# Mutating a minibinder against a Caldiarchaeum methyltransferase domain-containing protein

The target was a methyltransferase domain-containing protein from Caldiarchaeum subterraneum.

Target sequence: MNVADLLAKTGLVGRVLFVGQAEQASSLAEKLGLREVYVADTNHEALERKAKSDGGVKVLPVYTRVIERFVDLPSSSLDAVVSFYALEKALNKRAFMTEARRVLRAGGKLVIACKLKTFLRKKGLGKKDLKKLLEVDGFTVESKNLSWDEAFIVLVKSGSQQGG

Starting binder sequence: SEQSAENEASVRDGRRHAQKEVDKLMAAGDNKALLKLLKDFKKDVEDMAELSDNKELVDMQKALYEEFEVIIMGFVNQ

Every structure and outcome here reflects a computed view of the interface, not a laboratory measurement.

## 1. Asp53Tyr

Asp53, in a binder loop, formed a salt bridge with target Lys144. The predicted consequence of Asp53Tyr was weakened binding, so the starting design remained the parent sequence. Tyrosine rested against Lys144, but a neutral ring probably could not replace the attraction between opposite charges.

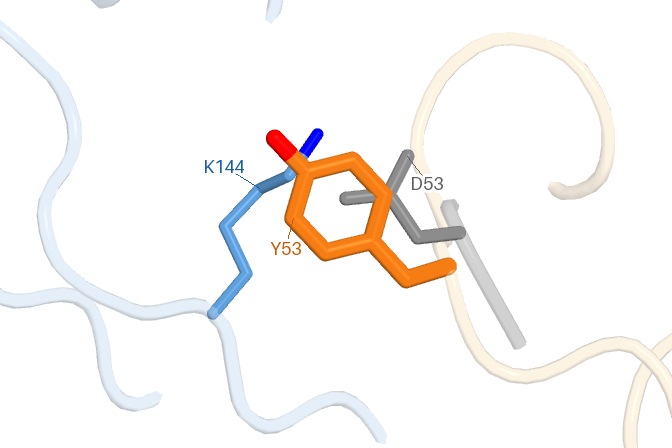
Asp53Tyr beside target Lys144, with the old side chain gray, the new one orange and the target blue. Dashes in these pictures mark polar contacts in a single prediction; a bond that most other predictions lack is treated as absent in the text.

## 2. Phe41Thr and Met48Leu

In binder helix 2, Phe41 lay against target Phe119 and Trp148, and Met48 against target Lys127 and Leu146. The computed verdict on Phe41Thr with Met48Leu was strongly destabilizing for binding, and both were dropped. Thr41 kept only Phe119 and Leu48 only Lys127. Binder Asp44 lost its hydrogen bonds, although binder Asp13 gained one to Trp148. The shorter side chains may have left the interface underfilled, but their separate effects were unknown.

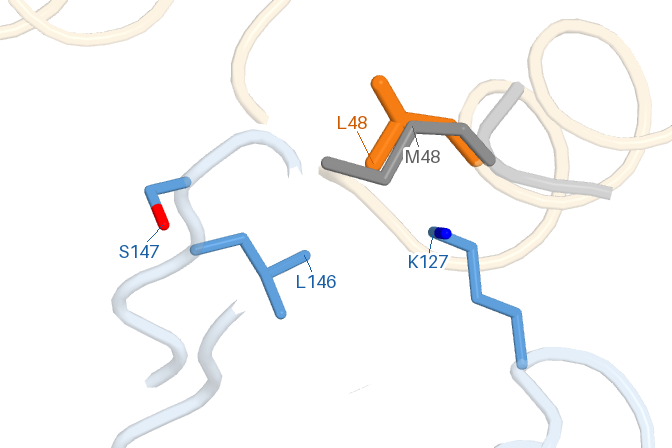
Met48Leu with target Lys127, Leu146 and Ser147.

## 3. Asp44Tyr and Leu57Met

Asp44, in binder helix 2, touched target Thr118 and Phe119, hydrogen-bonded to Trp148 and the Phe119 backbone, and paired with Lys127. Leu57, in helix 3, touched target Ser147. Against the parent sequence, Asp44Tyr with Leu57Met was predicted to be about equivalent, and was not kept.

Tyr44 gave up those polar links but lay against Thr118, Phe119 and Trp148, bonding to the Trp148 backbone. Met57 also reached Trp148, while binder Asp47 and Glu50 gained salt bridges to target lysines. Gains and losses may have balanced.

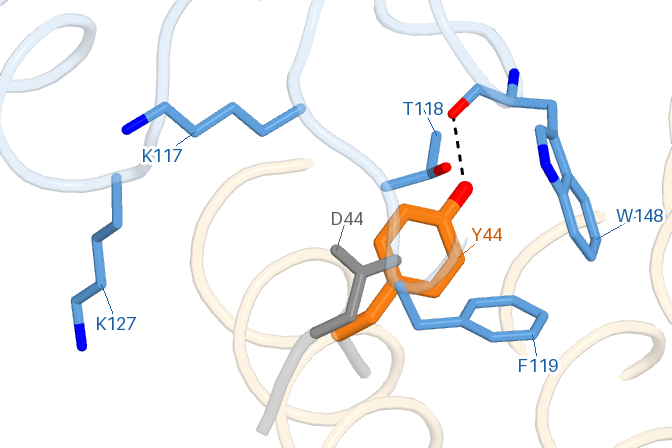
Asp44Tyr among target Thr118, Phe119, Lys127 and Trp148.

## 4. Ser10Tyr and Asp40Phe

Ser10, in binder helix 1, hydrogen-bonded to the backbone of target Trp148, and Asp40, in helix 2, touched target Phe119. On this prediction, Ser10Tyr with Asp40Phe would make binding weaker, so the parent sequence stood. Phe40 still met Phe119, whereas Tyr10 contacted target Met1 and Ser147 and bonded to the Met1 backbone instead. Losing serine's bond was a plausible cost, though the pair could not be separated.

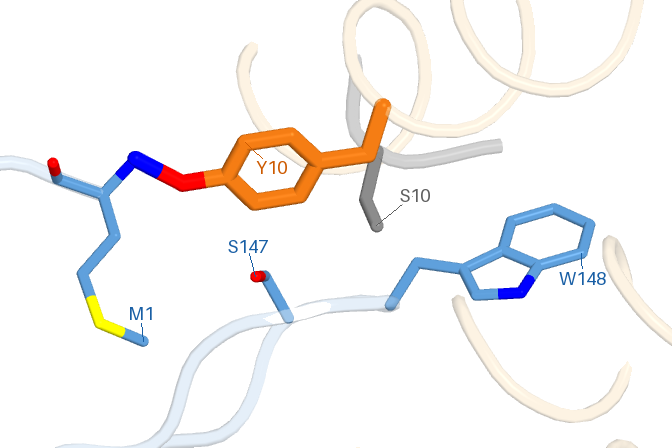
Ser10Tyr with target Met1, Ser147 and Trp148.

## 5. Phe41Asn and Leu51Ser

Binder Phe41 contacted target Phe119 and Trp148. Leu51, further along helix 2, sat among target Lys127, Leu130, Lys131 and Leu146, its backbone hydrogen-bonded to Lys144. The modelled consequence of Phe41Asn with Leu51Ser was greatly weakened binding, and the variant was discarded. The binder could no longer be placed reliably on the target, probably because small polar residues had replaced two hydrophobic anchors.

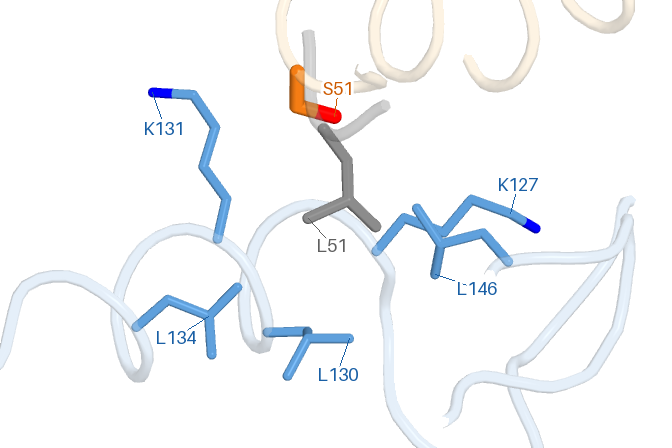
Leu51Ser, overlaid on the earlier design's pose, with target Lys127, Leu130, Lys131, Leu134 and Leu146.

## 6. Lys43Asp and Leu57Glu

Lys43, in binder helix 2, sat near the like charge of target Lys128, while binder Leu57 touched target Ser147. Lys43Asp with Leu57Glu received a computed verdict of stabilizing for binding, and this variant became the parent sequence.

Asp43 had no lasting target contact, and Glu57 only grazed Leu146, Ser147 and Trp148. Target Trp148 now met binder Asp13 and His17 in place of Phe41 and Asp44, and Asp44 lost its bond to the Phe119 backbone. Relief of the repulsion between lysines was a likely contributor, but neither mutation was tested alone.

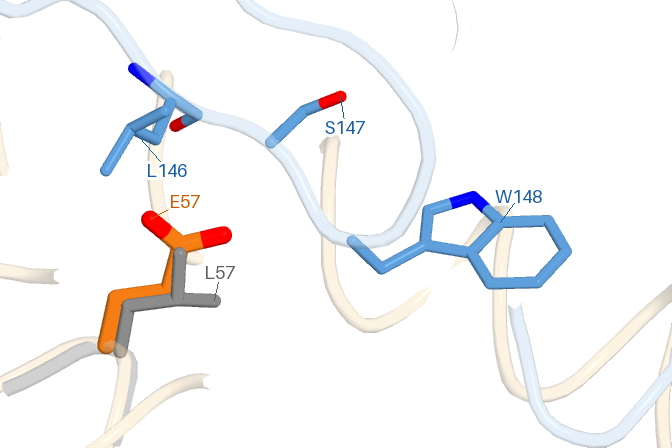
Leu57Glu with target Leu146, Ser147 and Trp148.

## 7. Ser10Gln and Ser52Thr

Binder Ser10 now touched target Ser147 as well as bonding to the Trp148 backbone, and Ser52, in a binder loop, brushed target Leu146. Relative to the parent sequence, Ser10Gln with Ser52Thr was predicted to bind far more weakly, and was dropped. Gln10 bonded to Ser147 instead of Trp148, while Thr52 still only brushed Leu146. The exchanged bond may have mattered, but the contacts did not explain so large a loss.

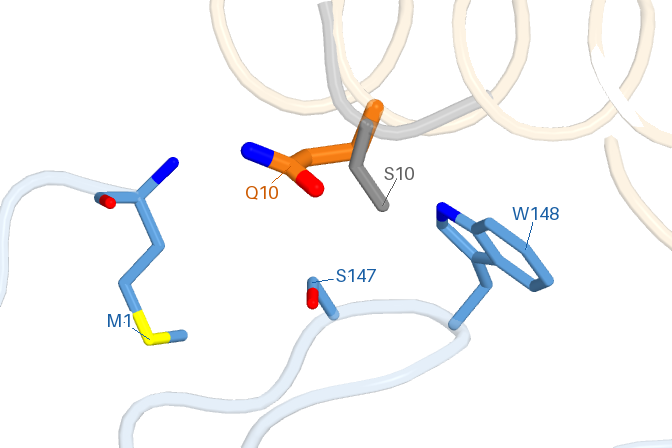
Ser10Gln with target Met1, Ser147 and Trp148.

## 8. Leu51Asp

Binder Leu51 nestled between target Leu130, Leu146, Lys127 and Lys131. On this prediction, Leu51Asp would make binding much weaker, so leucine stayed. No dependable bound arrangement emerged. Nearby lysines can make an acid look attractive, but their long carbon stems, together with the leucines, probably formed a greasy pocket in which burying a charge was costly.

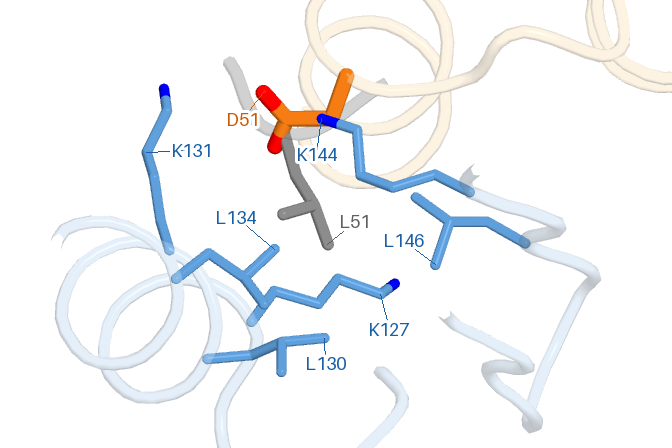
Leu51Asp among target Lys127, Leu130, Lys131, Lys144 and Leu146.

## 9. Glu57Gln

Binder Glu57 skimmed target Leu146, Ser147 and Trp148. The expected consequence of Glu57Gln was weakened binding, and the parent sequence was unchanged. Gln57 settled against Ser147, and binder Glu2 and Ser52 gained contacts. However, binder Ser10 lost its bond to Trp148, and Asp53 its salt bridge to target Lys144. These indirect losses may have outweighed the gains.

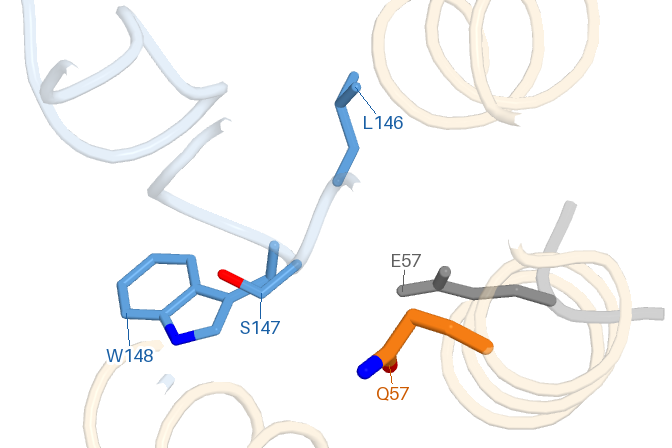
Glu57Gln with target Leu146, Ser147 and Trp148.

## 10. Asp53Tyr

In the current parent sequence, binder Asp53 still paired with target Lys144. The modelled verdict on Asp53Tyr was destabilizing for binding, and aspartate was retained. This time tyrosine touched target Lys127, Leu146 and Ser147 and bonded to the Ser147 backbone, while binder Glu50 lost a salt bridge to target Lys131. Neither placement of the ring seemed to make up for the missing charge pair.

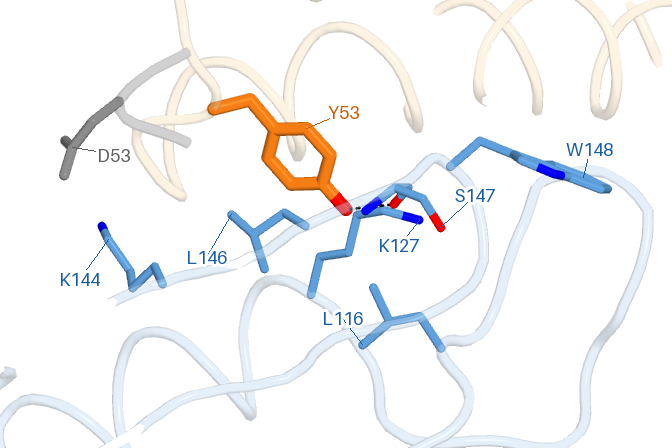
Asp53Tyr with target Lys127, Lys144, Leu146 and Ser147.

## 11. Gln61Met

Gln61, in binder helix 3, scarcely reached target Trp148. Compared with the parent sequence, Gln61Met was predicted to bind more strongly, and it was carried forward. Met61 packed against Trp148, and binder Asp44 regained its bond to the target Phe119 backbone, although binder Met48 lost touch with Trp148. Flexible, nonpolar methionine probably suited the indole ring better than a polar amide did.

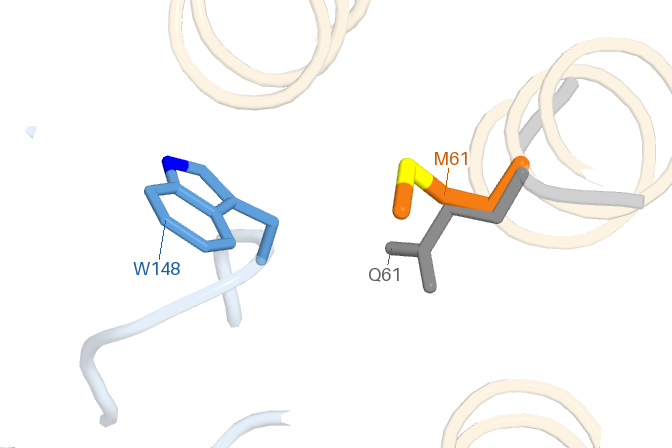
Gln61Met beside target Trp148.

## 12. Ser10Gln

Binder Ser10 still touched target Ser147 and bonded to the Trp148 backbone. On this prediction, Ser10Gln alone would make binding weaker, so serine stayed. Gln10 touched and hydrogen-bonded to target Met1 and Ser147 but left Trp148. Every larger residue tried here had lost that backbone bond, suggesting that serine's short reach mattered more than extra contacts.

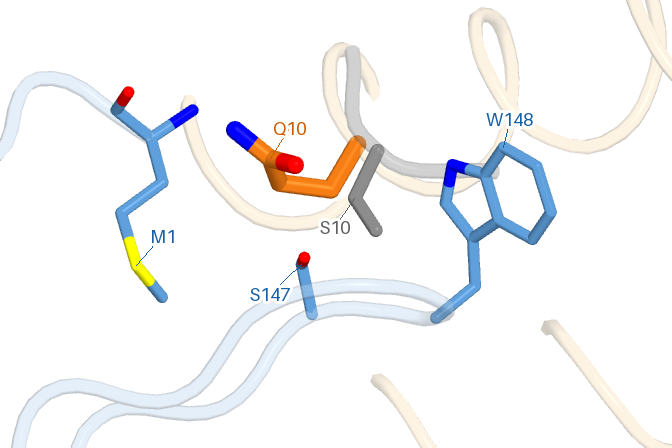
Ser10Gln near target Met1, Ser147 and Trp148.

## 13. Gly14Leu and Glu57Leu

Gly14, in binder helix 1, made only glancing contact with target Trp148, and binder Glu57 now rested on target Ser147. The predicted consequence of Gly14Leu with Glu57Leu was strengthened binding, making this variant the parent sequence.

Leu14 lay against both target Phe119 and Trp148, the restored Leu57 kept Ser147, and binder Met48 gained contact with Leu146 and Trp148. Leucine at 14 plausibly filled space beside the two rings, and it generally favors helices more than glycine does, but the gain could be assigned only to the pair.

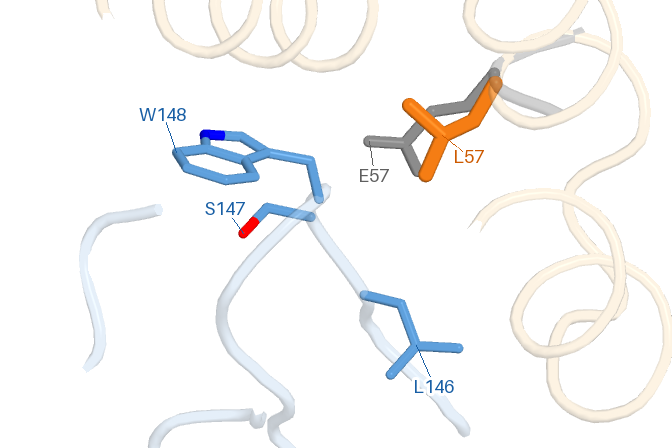
Glu57Leu with target Leu146, Ser147 and Trp148.

## 14. Leu14Tyr and Asp44Trp

Binder Leu14 touched target Phe119 and Trp148, while binder Asp44 engaged Thr118, Phe119 and Lys127. The computed verdict on Leu14Tyr with Asp44Trp was severely destabilizing for binding, and both were discarded. There was no trustworthy pose from which to read contacts. Two bulky rings may have crowded the space around Phe119.

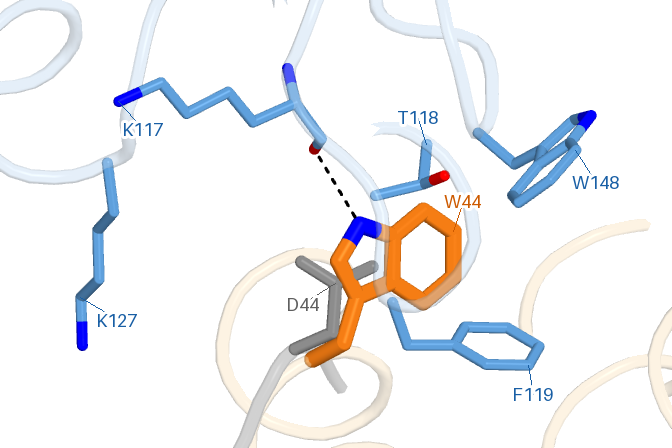
Asp44Trp among target Thr118, Phe119, Lys127 and Trp148.

## 15. His17Gln

His17, in binder helix 1, leaned on target Trp148. Set against the parent sequence, His17Gln was roughly equivalent in predicted binding, and histidine stayed. Glutamine kept the same contact, suggesting that this position did not need a ring.

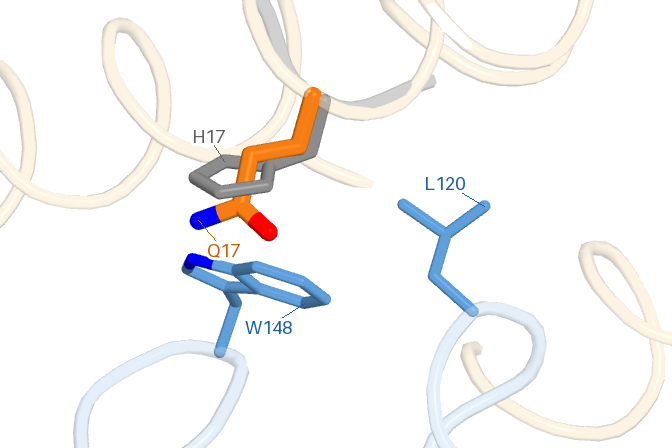
His17Gln with target Leu120 and Trp148.

## 16. Asp40Met

Binder Asp40 lay against target Phe119. On this prediction, Asp40Met would make little difference to binding, and it was not adopted. Methionine touched the same ring and found no new partner, so extra hydrophobicity apparently offered little here.

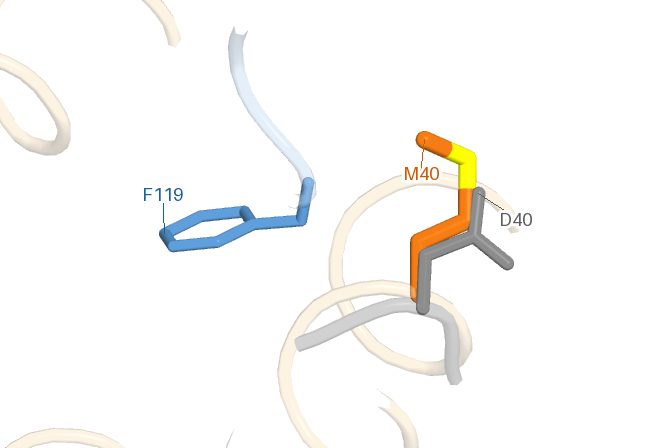
Asp40Met beside target Phe119.

## 17. Ala18Phe and Asp44Glu

Ala18, in binder helix 1, touched target Phe119. Binder Asp44 contacted Thr118 and Phe119, bonded to the Phe119 backbone and paired with Lys127. The modelled consequence of Ala18Phe with Asp44Glu was weakened binding, and the parent sequence stood. Glu44 kept all those interactions, and Phe18 added target Leu120. The contacts did not explain the loss, though strain from larger side chains was possible.

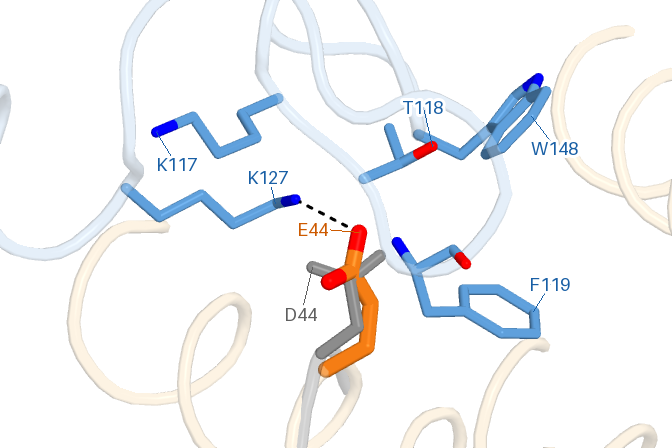
Asp44Glu among target Thr118, Phe119, Lys127 and Trp148.

## The final design

The best design was variant 13, which differed from the start by Gly14Leu, Lys43Asp and Gln61Met. It was predicted to bind far better than the starting design, with a confidently modelled interface.

Final binder sequence: SEQSAENEASVRDLRRHAQKEVDKLMAAGDNKALLKLLKDFKDDVEDMAELSDNKELVDMMKALYEEFEVIIMGFVNQ

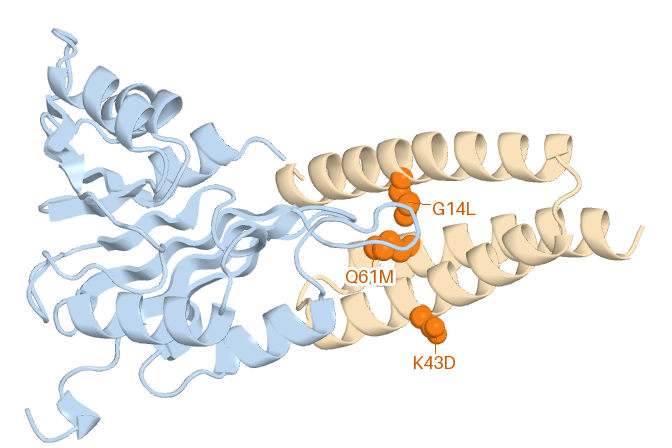
The final complex, with the target pale blue, the binder pale orange and side chains that differ from the start as orange spheres.

## What this target wants from a binder

The predictions favored nonpolar cover for target Phe119 and Trp148, supplied by binder Leu14, Ala18, Leu37, Phe41, Met48 and Met61. They also favored a hydrophobic anchor, binder Leu51, against target Leu130 and Leu146.

Around these patches, they favored short polar side chains: binder Ser10 for the target Trp148 backbone, and Asp53 for target Lys144. Binder Asp44 served the target Phe119 backbone and Lys127, and no variant replacing it came out ahead. Binder positions 17 and 40 tolerated the single mutations tried.

The predictions argued against a charge at binder position 51, longer residues at 10 and tyrosine at 53. With less certainty, since the mutations came in pairs, they also disfavored small polar residues at 41, large rings at both 14 and 44, and a positive charge at 43 beside target Lys128.